Minibinder mutations against the methyltransferase TrmO

A methionine, flexible and nonpolar, lies on a strand of the bacterial tRNA (N6-threonylcarbamoyladenosine(37)-N6)-methyltransferase TrmO, and a 70-residue helical minibinder gathers several side chains around it. All structures and binding outcomes here are computed, and none has been measured in an experiment.

Target sequence: MKPTLDSIGHITTPYQHISDCPNNIQPTDGPMCTIHINPAYNEGIKGLYKGDSILVLYWLNEAQRSCDVYGDDTNHPKGTFALRTPHRPNPIGAAIVEIEGIKTNQIFVRGLDCLNSTPLLDIKPAIYKELPSFSHITIT

Starting binder: SYEALLDELSRLASRYGPTYTAMEFILEDYAERKGKRPEELTADDIIDIFRRQYGGRLEDEVREIVRRFL

The predicted pose of the binder on its target:
């Protein structure tokens, strides 16, 4: 039996083309992005509040579905699963971000790095064992 | 009319996907960080918001809108 995925919403970012996307999440000073939750799943965001850290999982439509080894001609080759490359058998993007605000069916976060209209797959609370997307940066 | 300004800004940015509610939140968040109500945002504030959001891609258009409303 093959697993199946349903999109639970989509992500709005200011990036229309892959060349516009930043290389990394910009959680402190990046643009505001919107996580849109399909109304059928809106009750699922109950218990989320401004200031919470969440793990956001999204589908990278433009990525190649592949599994490779990089640096074969070096002393330290790395396969797809040892990297955060978007090109992987299931191109799932993952980011840890802080909730900036919540409105009906919408969660606002800063600095996601995906294309506008990227399908949303899931949201989970961020836990200690998962790497934060960014260290705190004091801006003064 | 803050609501009319917000509507125009939302239309301008619409190809980058923000809803009216998202644009409203963006303005409110910025105003809060500046210790202002959203209705107190200046033309320079709104230009700064759009620079931070869109990297200057809408600069001329936002300047025209704020000139009409502010």
């Amino acid at each position: 039996m093959k697993p199946t995925l349903d999109s639970i919403g989509h992500i709005t970012t200011p990036y229309q083309h892959i060349s516009d996307c930043p290389n990394n999440i910009q959680p402190t000073d990046g643009p505001m992005c919107t996580i849109h939750i399909n109304p059928a799943y809106n009750e699922g965001i109950k218990g989320l509040y401004k200031g919470d850290s969440i793990l956001v999982l999204y589908w990278l439509n433009e990525a190649q579905r592949s599994c490779d080894v990089y640096g074969d001609d070096t002393n330290h080759p790395k396969g797809t699963f040892a990297l955060r490359t978007p090109h992987r058998p299931n191109p799932i993007g993952a980011a840890i971000v802080e909730i900036e605000g919540i409105k009906t069916n919408q969660i606002f976060v800063r600095g996601l790095d995906c294309l506008n209209s990227t399908p949303l797959l899931d949201i989970k609370p961020a836990i200690y064992k998962e790497l934060p997307s960014f260290s705190h940066i004091t801006i003064t | 009319s803050y609501e009319a300004l917000l509507d125009e800004l939302s239309r301008l940015a619409s190809r980058y996907g923000p809803t009216y509610t998202a644009m409203e939140f963006i303005l409110e968040d910025y105003a809060e960080r500046k210790g202002k109500r959203p209705e107190e945002l200046t033309a320079d504030d709104i230009i700064d918001i759009f620079r931070r959001q869109y990297g200057g891609r809408l600069e001329d258009e936002v300047r025209e809108i704020v000139r009409r409303f502010l």

That methionine is target Met32, against which binder Phe25, Ile26, Asp29 and Gln53 rest. Nearby on the target are Phe108, the charged Glu100, Lys103 and Arg110, and a loop carrying Pro14 and Gln16. Each mutant is compared with the parent sequence, meaning the best design so far. Mutations are always in the binder.

1. Following Thr21Ile, the complex is predicted to be less stable. Thr21, on helix 2, lies against target Lys103 and Gln106. Isoleucine keeps only Lys103, although binder Ala22 now meets target Phe108. A small hydroxyl-bearing residue probably suits these polar neighbours better.

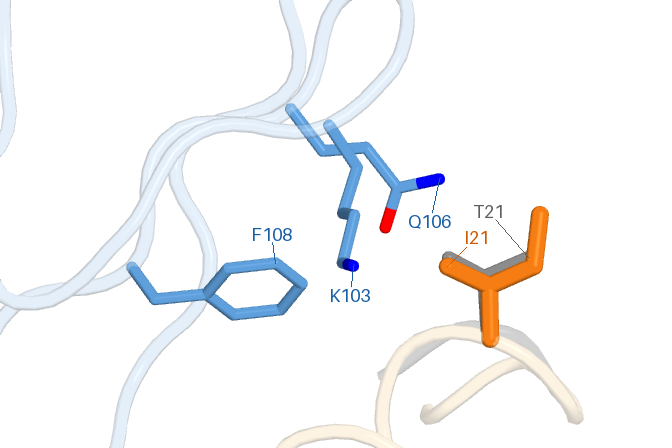
Thr21Ile near target Lys103, Gln106 and Phe108, with the old side chain gray, the new one orange and target residues blue. In every panel, a dashed line is a polar contact in that particular model; the text follows the consensus of the predictions, so the two can differ.

2. Arg57Ser against the parent sequence: a large predicted advantage to the parent. Arg57, on helix 4, hydrogen-bonds to the backbone of target Pro14. Serine is presumably too short to reach, though the mutant cannot be placed reliably enough to tell.

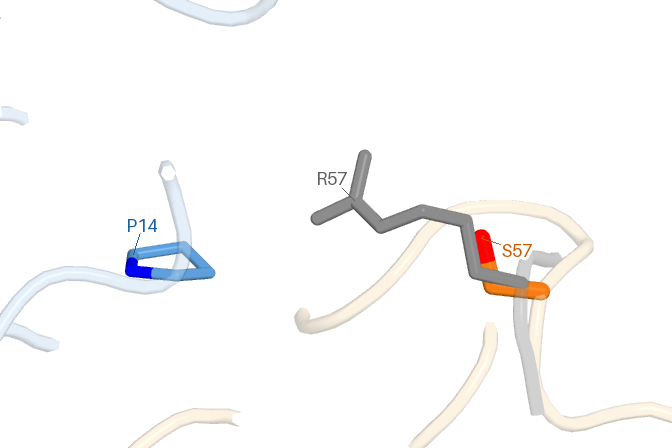
Arg57Ser beside target Pro14.

3. Tyr16Asn, Thr19Tyr and Ala22Leu together probably impair binding severely. Tyr16, on helix 1, lies against target Pro14 and Gln16, loop residue Thr19 hydrogen-bonds to target Gln106, and Ala22 grazes target Thr34, Gln106 and Phe108. No dependable binding mode emerges. Losing the ring or crowding the small positions could each be responsible.

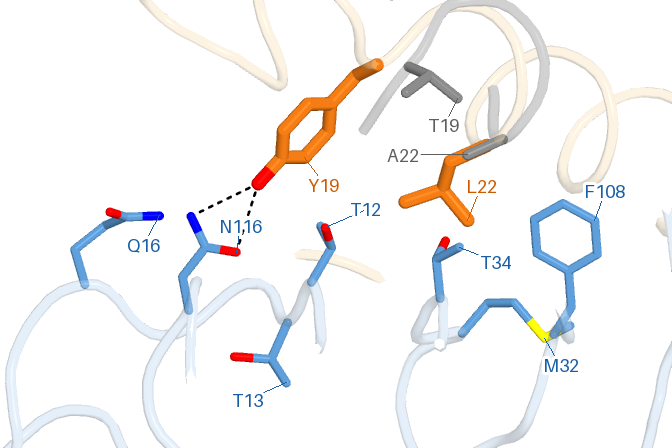
Thr19Tyr and Ala22Leu, with target residues including Thr12, Met32, Thr34 and Phe108.

4. The binder receives Tyr16Met, Thr21Asp and Ala22Asn, and the computed outcome is a decline. The ring against target Pro14 is again removed, while a charge and an amide enter the start of helix 2, near target Gln106. The mutant's placement is uncertain, and the contributions cannot be separated.

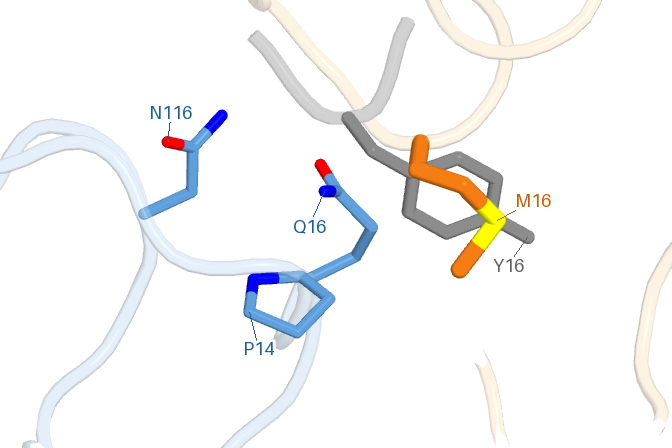
Tyr16Met near target Pro14, Gln16 and Asn116.

5. Honestly, the Gly17Asp, Tyr20Arg, Asp29Asn mutant looks like an improvement in the model. On helix 2, Asp29 forms a salt bridge with target Arg110 but sits close to the like charge of target Glu100. Asn29 still rests on Met32 and hydrogen-bonds to Arg110, plausibly without that repulsion. In the loop, Gly17 brushes target Thr12 and Asn116, whereas Asp17 brushes Thr12 and His36. Position 20 makes no lasting contact either way, and binder Arg33 loses its salt bridge to Glu100. This mutant cannot apportion the credit, and all three mutations enter the parent sequence.

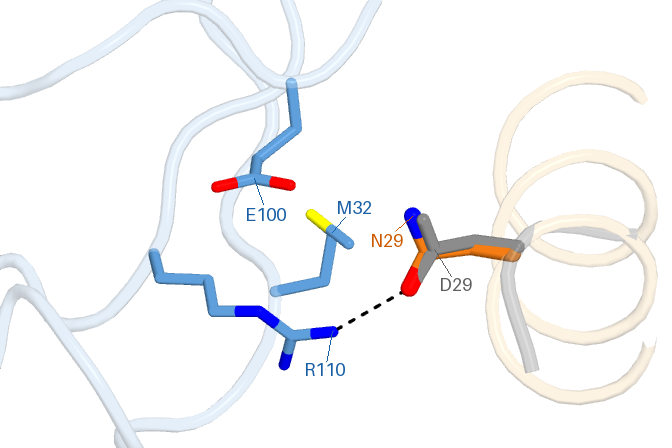
Asp29Asn among target Met32, Glu100 and Arg110.

6. Phe25Tyr, Glu32Pro and Arg33Ser leave a much weaker predicted binder. Phe25 lies on target Met32, Glu100, Gly101 and Phe108, binder Glu32 pairs with target Lys50, and Arg33 is near the like charge of Arg110. The model finds no convincing arrangement. Proline may disrupt helix 2 as well as removing the salt bridge, and the added hydroxyl may fit poorly.

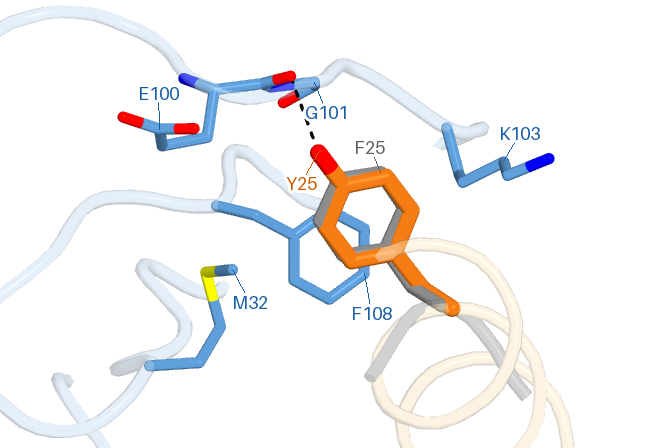
Phe25Tyr with target Met32, Glu100, Gly101, Lys103 and Phe108.

7. Following Tyr16Phe, Asp17Gly and Glu28Val, the modelled complex is far less stable. Phe16 preserves the parent's contacts with target Pro14 and Gln16 and its backbone hydrogen bond to Asn116. Gly17 trades a light touch on His36 for one on Asn116, and Val28, on helix 2, gives up a marginal contact with Lys103. Such small differences hardly explain so large a drop.

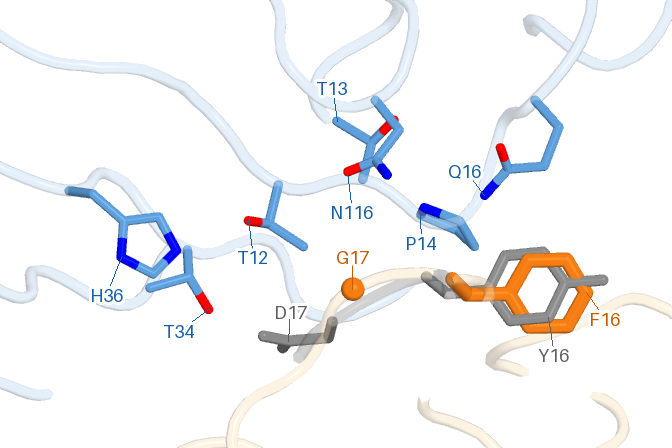
Tyr16Phe and Asp17Gly, with target residues including Thr12, Pro14, Gln16, His36 and Asn116.

8. Arg15Leu against the parent sequence: the predicted advantage goes to the mutant. This helix 1 position hydrogen-bonds to target Gln16 through its backbone, which leucine does equally well. The difference appears at binder Asp17, which now packs against target Thr12 and hydrogen-bonds to Thr12 and His36. The benefit may therefore be indirect, through a better-seated loop. Leu15 is carried forward.

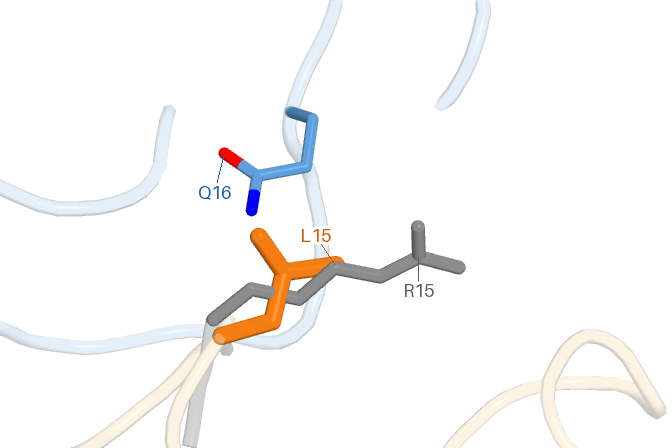
Arg15Leu beside target Gln16.

9. Phe25Tyr, Glu32Asp and Arg57Ile probably impair binding greatly. They add a hydroxyl to the ring on target Met32, shorten the acid that reaches Lys50, and remove the hydrogen-bond donor to Pro14. With no trustworthy complex, the cause stays open, although serine alone at position 57 was already costly.

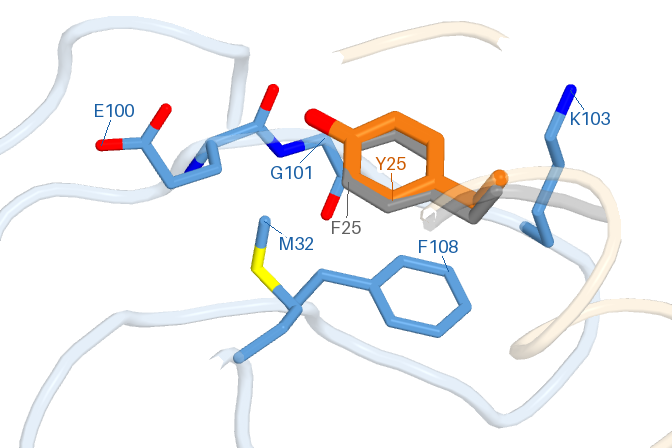
Phe25Tyr laid onto the parent's pose, with target Met32, Glu100, Gly101, Lys103 and Phe108.

10. With Asp17Val, Phe25Arg and Glu28Phe, the computed outcome is a steep decline. Valine cannot reproduce the side-chain hydrogen bonds to target Thr12 and His36, arginine brings charge to the patch around Met32 and Phe108, and phenylalanine replaces an acid near Lys103. Any of these might contribute, and the mutant has no well-defined placement.

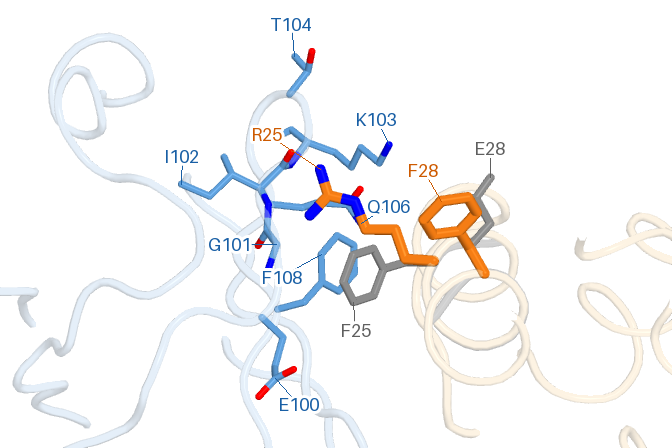
Phe25Arg and Glu28Phe laid onto the parent's pose, with target residues including Glu100, Lys103, Gln106 and Phe108.

11. Frankly, Asp17Ala looks like a long step backward in the prediction. Alanine only skims target Thr12 and Asn116, and the hydrogen bonds to Thr12 and His36 disappear. Binder Ala22 gains contact with target Phe108, evidently without compensating. This single mutation points to the carboxylate as an anchor for the loop.

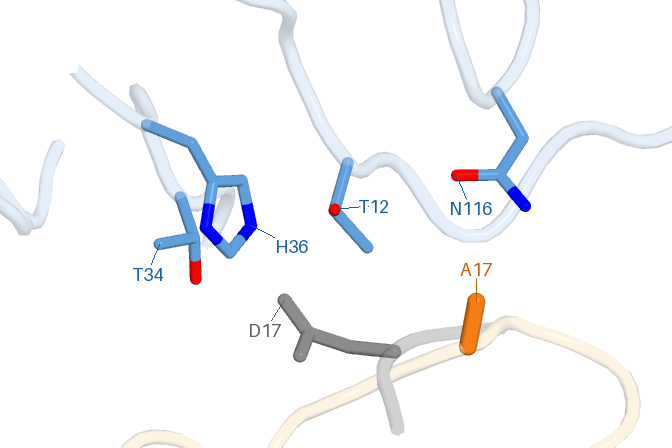
Asp17Ala near target Thr12, Thr34, His36 and Asn116.

12. Asp17Gly leaves a far weaker binder in the model. Like alanine, glycine loses the hydrogen bonds and merely brushes target Thr12 and Asn116. A new salt bridge from binder Arg57 to target Asp20 does not rescue it. This reversion could by itself account for the drop in mutant 7, although the parent has changed since.

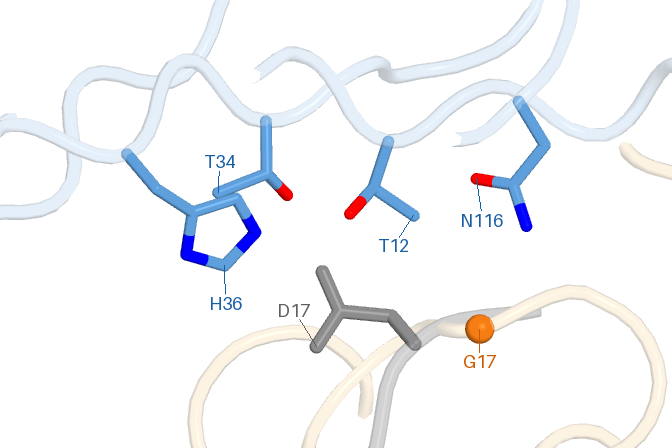
Asp17Gly near target Thr12, Thr34, His36 and Asn116.

13. Following Asp17Ser, the complex is expected to be less stable. Serine has a hydroxyl but seems too short to bridge target Thr12 and His36, and only grazes Thr12 and Asn116. Binder Tyr16 also loses its backbone hydrogen bond to Asn116, while Ala22 gains contact with Phe108. The penalty is milder than for alanine or glycine, which the contacts do not explain.

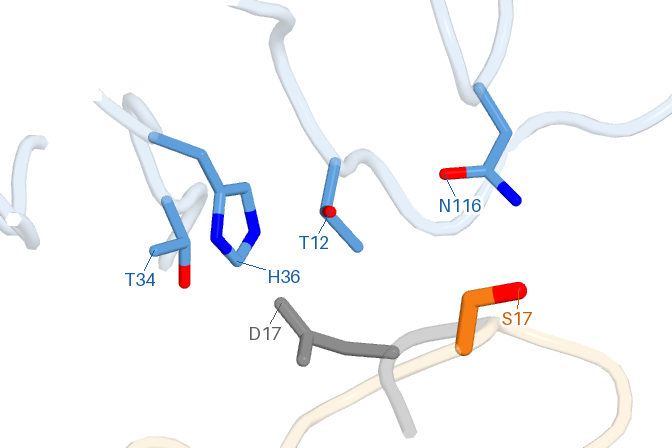
Asp17Ser near target Thr12, Thr34, His36 and Asn116.

14. Phe25Leu, Glu32Asp and Gln53Arg against the parent sequence: a wide predicted advantage to the parent. Gln53, on helix 3, rests on target Pro31 and Met32 and hydrogen-bonds to the Met32 backbone. Arginine may not fit there, leucine offers less flat surface than phenylalanine, and aspartate has less reach toward Lys50. The model settles on no clear complex, so these remain possibilities.

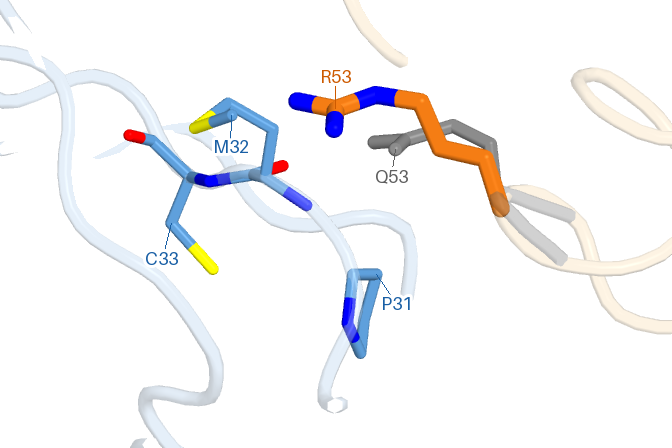
Gln53Arg laid onto the parent's pose, beside target Pro31, Met32 and Cys33.

15. Phe25Gly probably impairs binding drastically, and no credible placement survives. Here position 25 is altered alone. Removing the ring would uncover target Met32, Gly101 and Phe108, and glycine may also loosen helix 2. That fits the poor results of the combinations containing tyrosine, arginine or leucine here, without proving their cause.

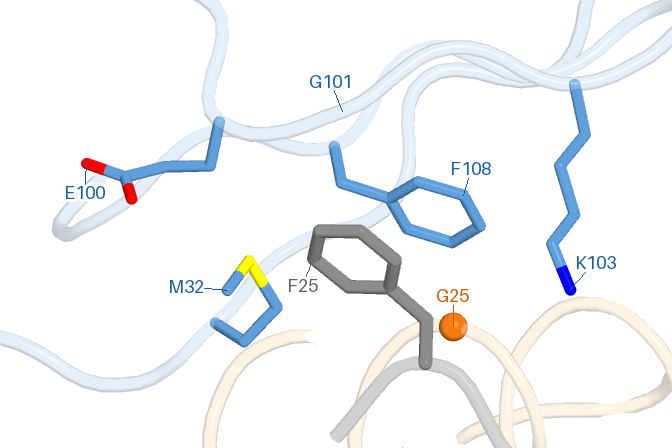
Phe25Gly with target Met32, Glu100, Gly101, Lys103 and Phe108.

16. The binder receives Asp17Gln, and predicted binding declines. The longer, neutral side chain hydrogen-bonds to target Ser117 in place of Thr12 and His36. As with serine, polarity seems to soften the loss, but the site apparently prefers aspartate's particular length and charge.

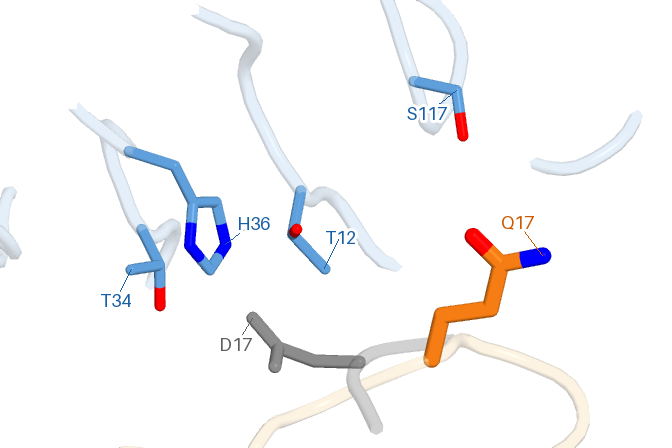
Asp17Gln near target Thr12, Thr34, His36 and Ser117.

17. Honestly, Phe69Leu looks like a gain in computed binding. Neither residue, near the end of helix 4, makes lasting contact with the target. Elsewhere, binder Thr21 switches from packing against target Gln106 to hydrogen-bonding with it. A subtle adjustment of the helical bundle is conceivable, but no direct contact explains the result. Leu69 joins the parent sequence.

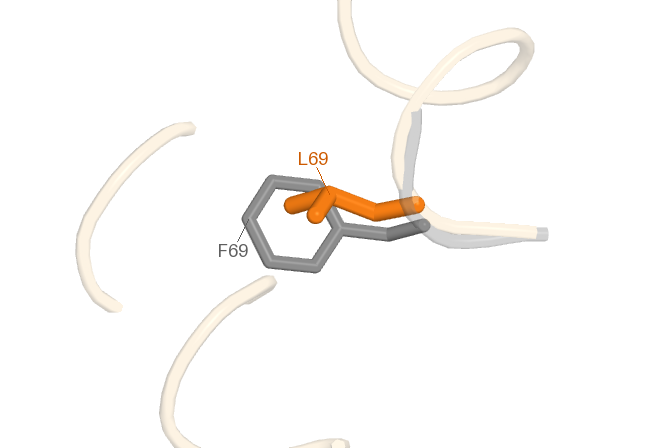
Phe69Leu, with no target residue close enough to be drawn.

18. Arg57Glu leaves a weaker predicted binder. In the current parent, Arg57 forms a salt bridge with target Asp20, and glutamate makes no persistent contact. An acid can neither pair with Asp20 nor donate a hydrogen bond to the Pro14 backbone. Taken with serine, this suggests a need for a long, positively charged donor.

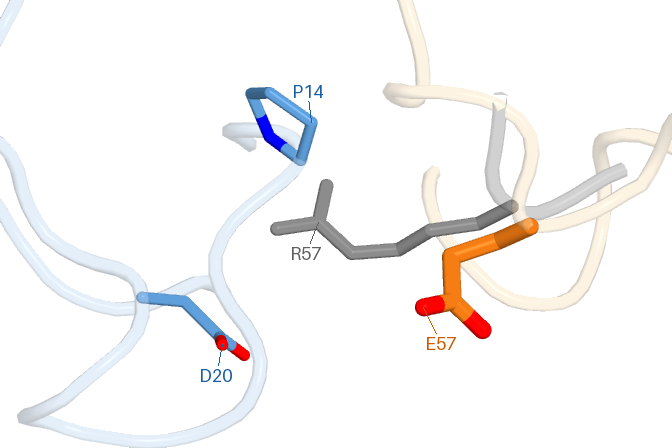
Arg57Glu near target Pro14 and Asp20.

19. Following Asn29Asp, the modelled complex is less stable. Aspartate keeps the contact with target Met32 and turns the hydrogen bond to Arg110 into a salt bridge, but again brings negative charge close to Glu100. Binder Glu28 also loses the salt bridge it now makes with Lys103. This reversion isolates one part of mutant 5, and suggests that avoiding Glu100 is worth more than pairing charges with Arg110.

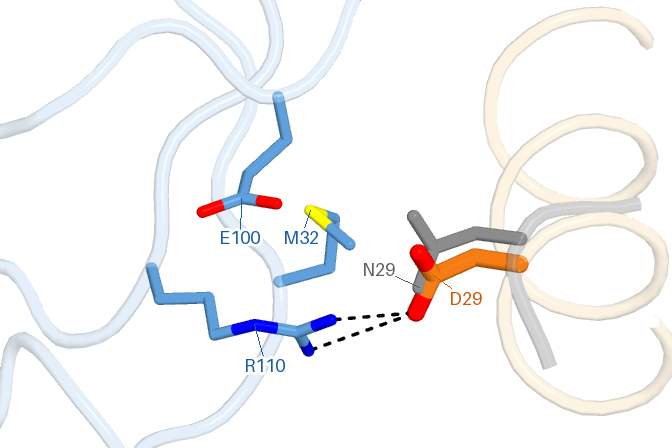
Asn29Asp among target Met32, Glu100 and Arg110.

The best design overall is mutant 17, which carries Arg15Leu, Gly17Asp, Tyr20Arg, Asp29Asn and Phe69Leu. It is predicted to bind far better than the starting binder, and its interface is modelled with confidence.

Final binder: SYEALLDELSRLASLYDPTRTAMEFILENYAERKGKRPEELTADDIIDIFRRQYGGRLEDEVREIVRRLL

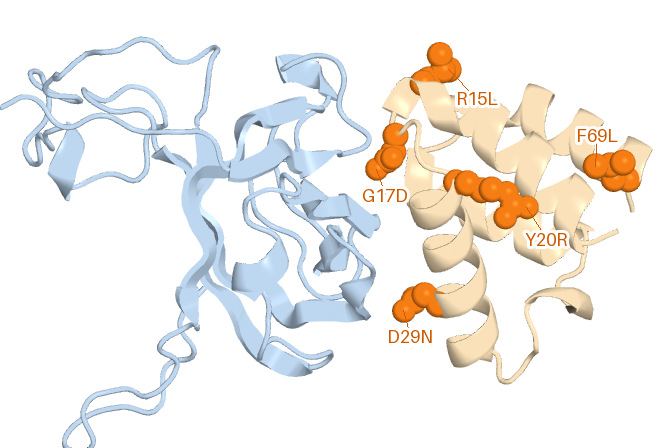
The final complex, with the target pale blue, the binder pale orange and the side chains that differ from the start as orange spheres.

The predictions favor a binder that covers target Met32 and Phe108 with phenylalanine at position 25, and surrounds it with well-matched polar groups. Single mutations support aspartate at 17 for target Thr12 and His36, threonine at 21 for Gln106, neutral asparagine at 29 between Glu100 and Arg110, and arginine at 57 for Asp20. Leucines at 15 and 69 are also favored, apparently indirectly.

Other binder contacts persist but are not tested singly: Tyr16 and Tyr54 on target Pro14, Thr19 with Gln106, Ile26 and Gln53 on Met32, and Glu28 and Glu32 with Lys103 and Lys50. The predictions argue against removing the ring at 25, replacing the aspartate at 17, putting isoleucine at 21, shortening or reversing the charge at 57, and placing an acid at 29 beside target Glu100.